# Designing a nanobody against a Sphingobacterium immunity protein

The target is immunity protein 50 of a polymorphic toxin system from an unclassified Sphingobacterium, possibly a single domain of it: MKRIKNVENITSIYSTWKPSDIAFVKSLEWSIQNVVMVFYCQLRESVDGWPNTSEDFFEVSIIFENISSFKLDFSSAGLQLISGFDILDISDNGLEKINFQIEDYENDSINFCCEEVEINEVSNPVKISIG

The starting binder is a nanobody: QVQLVESGGGLVQAGGSLRLSCGASGTISLILRFGWYRQASGKQRELVASINLHGGTYYADSVKGRFTISRDNAKNTVYLQMNSLKPEDTAVYYCKARILSDPELYDYWGQGTQVTVSS

Predicted complex (target, then binder):
């Protein structure tokens, strides 16, 4: 079984955090076979009406290494909502260098596989401006 | 090639229960996620519930607490237990499977099963 590297950087602060607490894509940088994404996260249990832009978010920077089958379908209407974000460990299925599947199961805005997932940084709470 | 077949739909009185099943057959590698969607007449198809490879579940707010999704990986089958049914649950219910056939991801849909809830 493969583990998300440094997931404790999130869970030591937000012990109930799940990938489905990712609400918005703040930024995306693609370099050859790697993608770094910064997300705005908000615990679903901590707010009424998730995501609640009147309440704080925290940023999580995640590195996805050795991407395959990358599909992206983002709208142009401000911050990209990802309402069904999931990171699946599929490493026990005998697929060479395909250990994780990343998806938006609700709206299909993102879907890909990768070899490694690493939590890079977790921010202090921030307010976001939607415009 | 994969085929999904739903069963278990029908007519039921409000407050009743139904259990939907969807079996996947054909050349099946790895089913990453099953989903149940529904489409009421004149409305857009909506996600009702989904379940990932590890049993993690999602439910639409309108069905939370009343519907339960489950899967049997040995049989490549997904179930939707629908309790406390309401007339607004009336719709065609579709099964969806997302399957990894290395290196590609494919989505397959069933043909749907009608659920009608009478008052």
């Amino acid at each position: 079984m493969k583990r998300i590297k440094n997931v404790e950087n999130i869970t030591s602060i937000y012990s109930t955090w799940k990938p489905s607490d990712i609400a918005f894509v703040k930024s995306l940088e693609w370099s050859i076979q790697n993608v770094v994404m910064v997300f705005y996260c908000q615990l679903r249990e901590s707010v009424d009406g998730w995501p609640n832009t009147s309440e704080d978010f925290f940023e999580v920077s995640i590195i996805f290494e050795n991407i395959s089958s990358f599909k992206l379908d983002f709208s142009s209407a401000g911050l990209q909502l990802i309402s069904g974000f999931d990171i699946l460990d599929i490493s026990d299925n005998g697929l060479e260098k395909i250990n994780f599947q990343i998806e938006d199961y609700e709206n299909d805005s993102i879907n890909f596989c990768c070899e490694e997932v690493e939590i890079n940084e977790v921010s202090n709470p921030v307010k976001i401006s939607i415009g | 090639q994969v085929q999904l077949v739903e069963s278990g739909g029908g007519l039921v009185q409000a407050g009743g229960s139904l259990r939907l099943s969807c079996g996947a057959s054909g050349t099946i590698s790895l089913i990453l996620r099953f989903g149940w969607y529904r489409q009421a007449s004149g409305k857009q198809r909506e996600l009702v519930a989904s379940i990932n490879l590890h049993g993690g579940t999602y439910y639409a707010d309108s069905v939370k607490g009343r519907f339960t999704i489950s899967r049997d990986n040995a049989k490549n089958t997904v179930y939707l237990q629908m309790n406390s049914l309401k007339p607004e649950d009336t719709a065609v219910y579709y099964c969806k499977a997302r399957i990894l056939s290395d290196p590609e991801l494919y989505d397959y849909w069933g043909q749907g099963t009608q659920v009608t809830v009478s008052s």

The site spans strands and loops. It is rich in acidic target residues, including D86, E103, E106 and D108, among which lie the nonpolar L88, I90 and L95 and the aromatic Y105. Numbering runs sequentially along each chain, without an antibody scheme.

All structures and binding outcomes here are computed, and none is measured. Each design is compared with the parent sequence, the best one so far.

## 1. N52D/Y58H

In the binder's CDR2, N52 hydrogen-bonds to target D86 and touches L88, while Y58 lies against target Y105 and E106, hydrogen-bonding to the latter. Is the interaction likely to be reinforced by N52D/Y58H?

Prediction: Yes, likely reinforced. This becomes the parent sequence.

H58 hydrogen-bonds to target Y105, and binder L53 and L105 gain contacts. These gains may outweigh placing D52 beside the like-charged target D86, though neither replacement is tested alone.

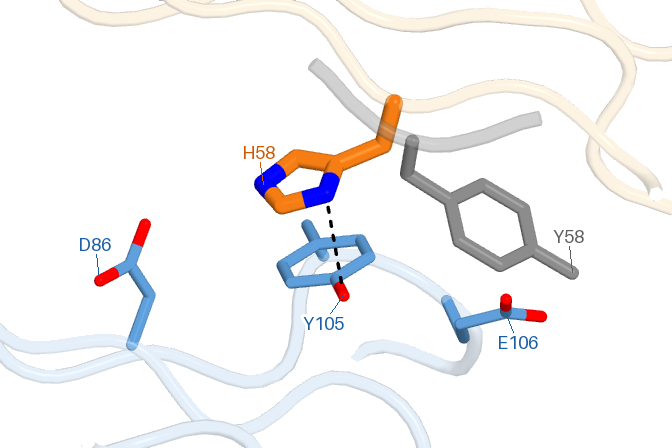
Y58H near target D86, Y105 and E106, with the old side chain gray, the new one orange and target residues blue. Throughout, dashed lines are the polar contacts of just the one model drawn; some don't hold up in repeat predictions, and the text doesn't count them.

## 2. L32R/R98Q

Binder L32 in CDR1 touches target Q101, and R98 in CDR3 forms salt bridges with target E103 and D108. If you tried L32R/R98Q, what would you anticipate for binding?

Prediction: A large decline.

No reliable bound arrangement emerges. Glutamine cannot form salt bridges and arginine may fit poorly at 32, so either could be responsible.

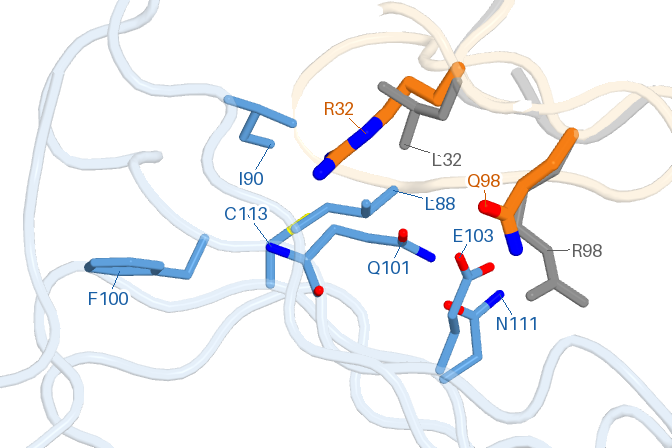
L32R/R98Q overlaid on the parent's pose, with target L88, I90, F100, Q101, E103, N111 and C113.

## 3. L30W/L32M

The CDR1 leucines L30 and L32 rest against target N93 and Q101, respectively. How would binding shift with L30W/L32M?

Prediction: It would likely weaken.

W30 hydrogen-bonds to target N93 and reaches L95, while M32 moves to target I90. Binder R98 and L105 lose contacts, suggesting that the new side chains disturb how CDR3 sits.

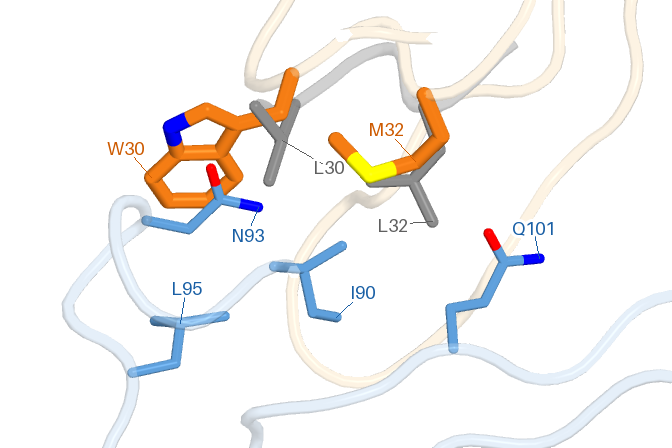
L30W/L32M with target I90, N93, L95 and Q101.

## 4. D107S

Binder D107 in CDR3 sits close to another negative charge, target D108. If D107S were made, would binding suffer?

Prediction: No, binding would improve. This replacement is carried forward.

S107 makes no lasting contact with the target, so the benefit probably comes from relieving repulsion.

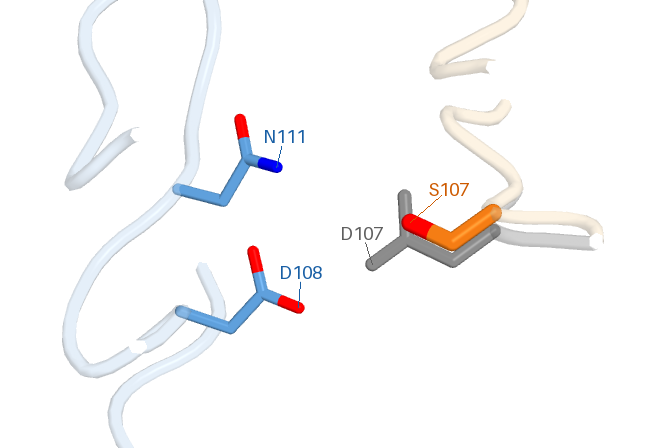
D107S with target D108 and N111.

## 5. R33S

Binder R33 in CDR1 forms salt bridges with target D86 and E103 and lies against Y105. Could R33S weaken the interaction?

Prediction: Yes, it likely weakens it greatly.

S33 only grazes target E103. Short and neutral, serine apparently cannot stand in for a side chain that links two acids.

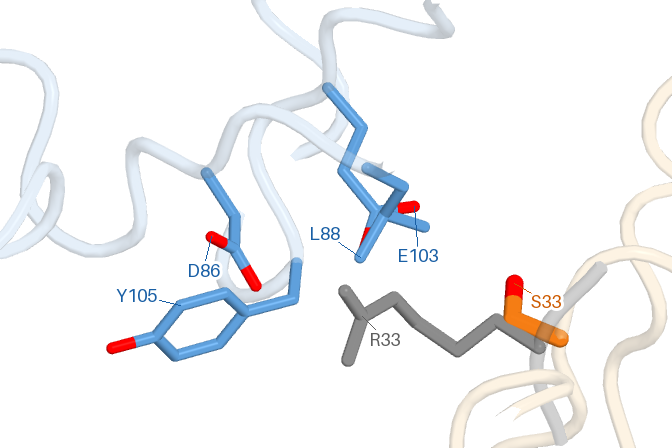
R33S with target D86, L88, E103 and Y105.

## 6. R98K

Binder R98 pairs with target E103 and D108 and touches N111. Is the interaction likely to be reinforced by R98K?

Prediction: No, likely left as is. The parent sequence stays.

K98 keeps both salt bridges and trades the N111 contact for a hydrogen bond to the backbone of target D104. Either positive side chain seems to serve here.

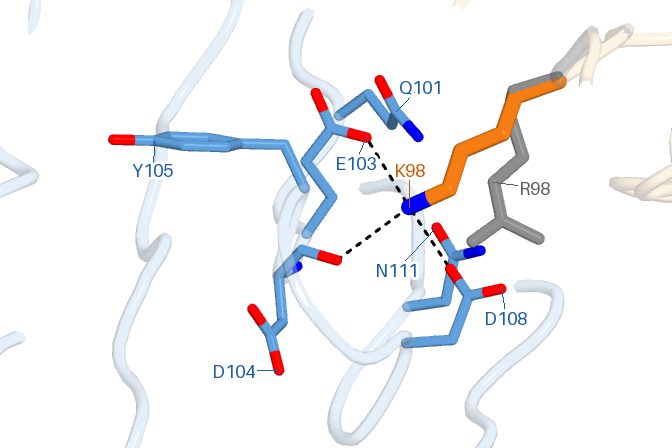
R98K with target Q101, E103, D104, Y105, D108 and N111.

## 7. R33H/L100M

Binder R33 bridges target D86 and E103, while L100 in CDR3 touches target L95. What would you anticipate from R33H/L100M?

Prediction: A steep decline in binding.

M100 still meets target L95. H33 hydrogen-bonds to target E103, but both salt bridges vanish, as do CDR3 contacts with target S69 and K71. The shorter, mostly neutral histidine is the likelier cause, though it is not isolated.

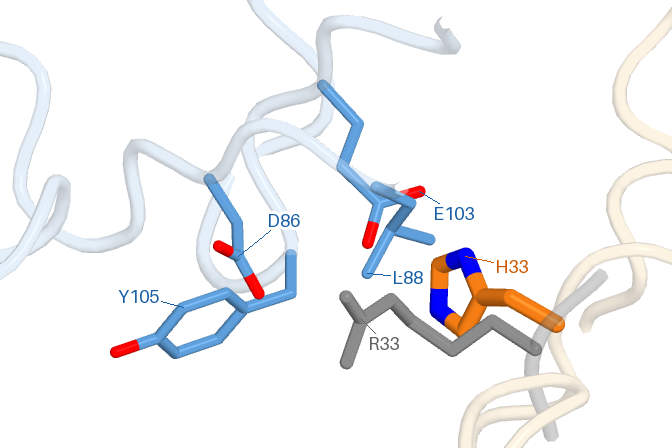
R33H with target D86, L88, E103 and Y105.

## 8. S29G

Binder S29 in CDR1 has no consistent contact with the target. How would binding shift with S29G?

Prediction: It would probably not shift, and the replacement is not kept.

G29 makes no contact either, so little appears to be at stake.

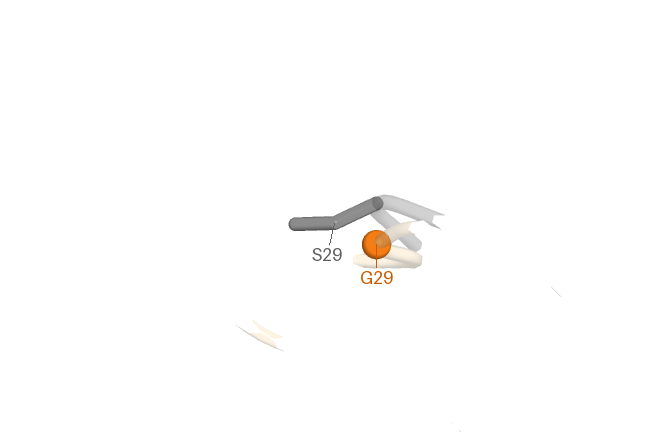
S29G, with no target residue near enough to draw.

## 9. R33K

Binder R33 engages target D86 and E103 through its guanidinium group. If R33K were made, would binding suffer?

Prediction: Yes, binding would suffer severely.

The complex has no dependable pose, although lysine preserves the charge. Arginine's broad tip, with several hydrogen-bond donors, may be needed to hold both acids at once.

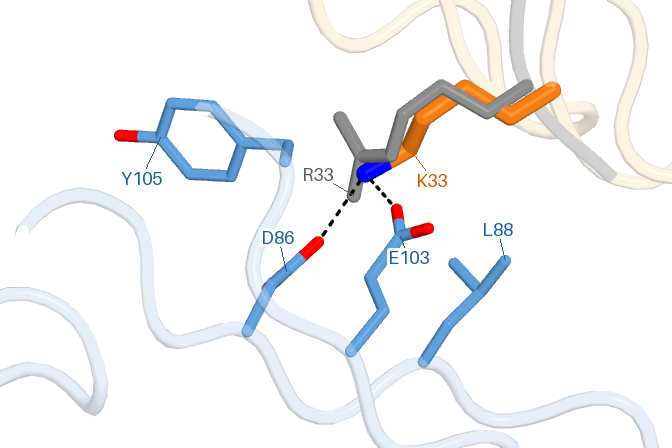
R33K with target D86, L88, E103 and Y105.

## 10. R98K/P103G

In CDR3, R98 pairs with target E103 and D108, and the backbone of P103 hydrogen-bonds to target S69. Could R98K/P103G weaken the interaction?

Prediction: Unlikely; it should strengthen it. Both replacements enter the parent sequence.

K98 retains the salt bridges. G103 only brushes the target, but binder E104 and the L105 backbone now hydrogen-bond to target S69, and framework Y37 bonds to the backbone of target E106. Since R98K alone changes little, glycine probably makes the difference, perhaps together with lysine, by letting the loop resettle.

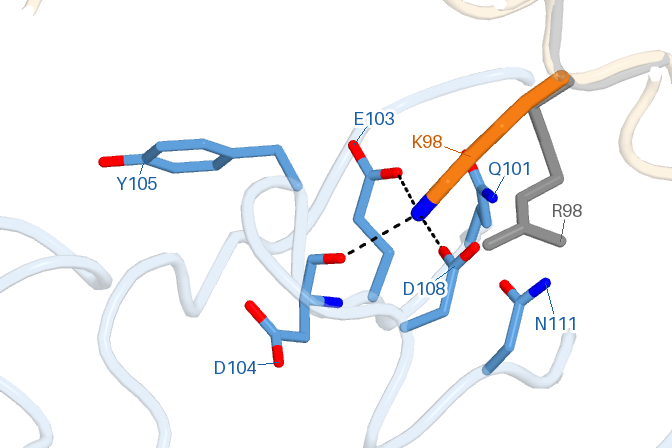
R98K with target Q101, E103, D104, Y105, D108 and N111.

## 11. L53R/H58M

In CDR2, L53 lies against target L88 and I90, and H58 hydrogen-bonds to target Y105. Is the interaction likely to be reinforced by L53R/H58M?

Prediction: No, likely badly undermined.

R53 gains a salt bridge with target D92 but leaves I90, while M58 touches target Y105 without the hydrogen bond. The new charge pair apparently cannot repay these losses.

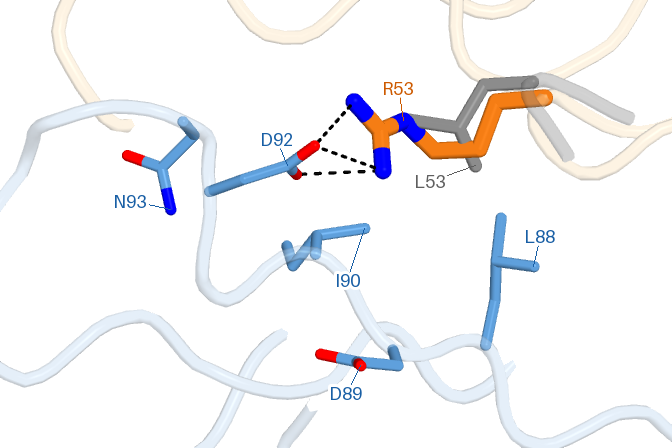
L53R with target L88, D89, I90, D92 and N93.

## 12. S29G/S101F

Neither S29 in CDR1 nor S101 in CDR3 holds a contact with the target. What would you anticipate from S29G/S101F?

Prediction: Essentially no change in binding. The parent sequence stays.

Both positions remain unengaged, so the added aromatic ring seems to find no partner.

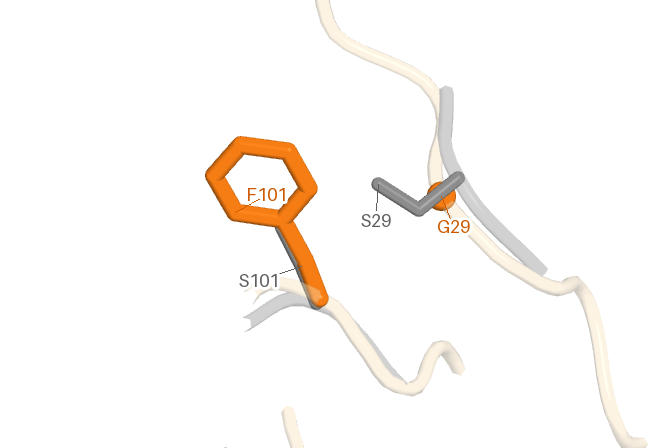
S29G/S101F, with no target residue within drawing range.

## 13. R33N

Binder R33 still pairs with target D86 and E103, alongside Y105. How would binding shift with R33N?

Prediction: It would likely weaken.

N33 hydrogen-bonds to target Q101 instead, which probably compensates only partly for the missing salt bridges.

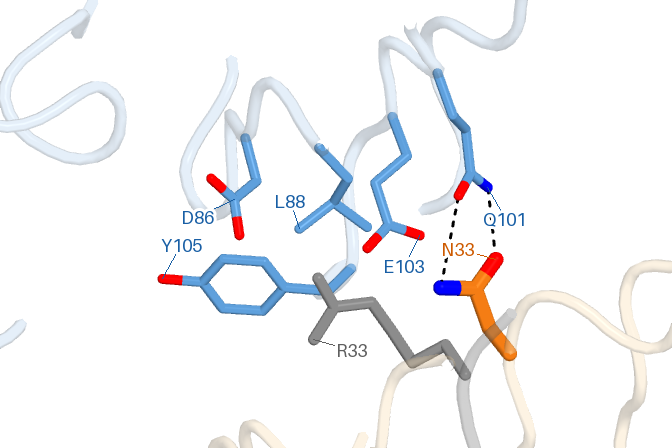
R33N with target D86, L88, Q101, E103 and Y105.

## 14. S29G

Binder S29 remains out of steady contact in the current parent sequence. If S29G were made here, would binding suffer?

Prediction: No, it would hold steady. The replacement is not adopted.

G29 again touches nothing. The bond from binder Y37 to target E106 disappears, suggesting that it contributes little.

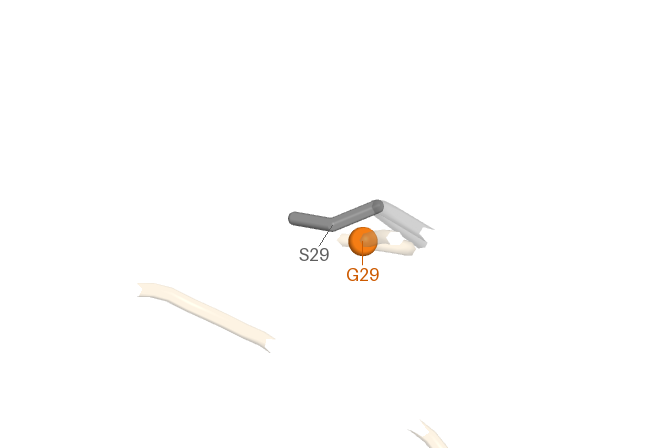
S29G, with no target residue close enough to show.

## 15. L30N/H54M

Binder L30 touches target N93, and H54 in CDR2 hydrogen-bonds to the backbone of target D89. Could L30N/H54M weaken the interaction?

Prediction: Yes, it likely weakens it sharply.

N30 still meets target N93, but M54 disengages and neighboring L53 loses target I90. Methionine cannot reproduce histidine's hydrogen bond, which may loosen CDR2, although L30N could also contribute.

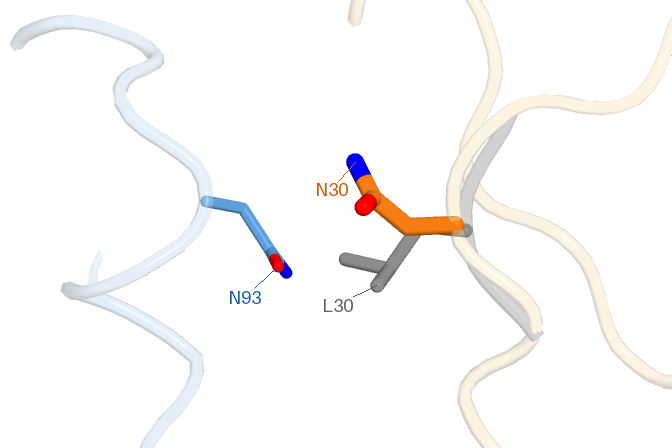
L30N with target N93.

## What this target wants from a binder

The best design is design 10, which carries N52D/Y58H/R98K/P103G/D107S and is predicted to bind far better than the starting nanobody: QVQLVESGGGLVQAGGSLRLSCGASGTISLILRFGWYRQASGKQRELVASIDLHGGTHYADSVKGRFTISRDNAKNTVYLQMNSLKPEDTAVYYCKAKILSDGELYSYWGQGTQVTVSS

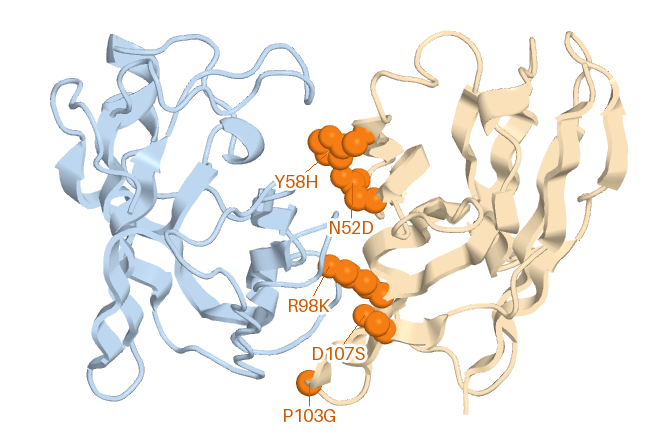
The final complex, with the target pale blue, the binder pale orange and side chains that differ from the start as orange spheres.

The predictions favor positive side chains facing the target's acids. Binder position 33 needs arginine to span target D86 and E103, and even lysine falls short. Position 98 accepts lysine or arginine against target E103 and D108, with binder K96 also pairing with D108.

Around these charges, the models favor leucines at binder 30, 32 and 53, and hydrogen-bonding histidines at 54 and 58, although that evidence comes from paired replacements. In CDR3 they favor glycine at 103, with binder E104 and L105 settled against target S69, and neutral serine at 107. Positions 29 and 101 seem indifferent to the changes tried.

The predictions argue against replacing R33, enlarging L30 and L32 together, or trading CDR2's existing contacts for a new salt bridge. They also disfavor an acid beside target D108, even though binder D52 is tolerated near target D86.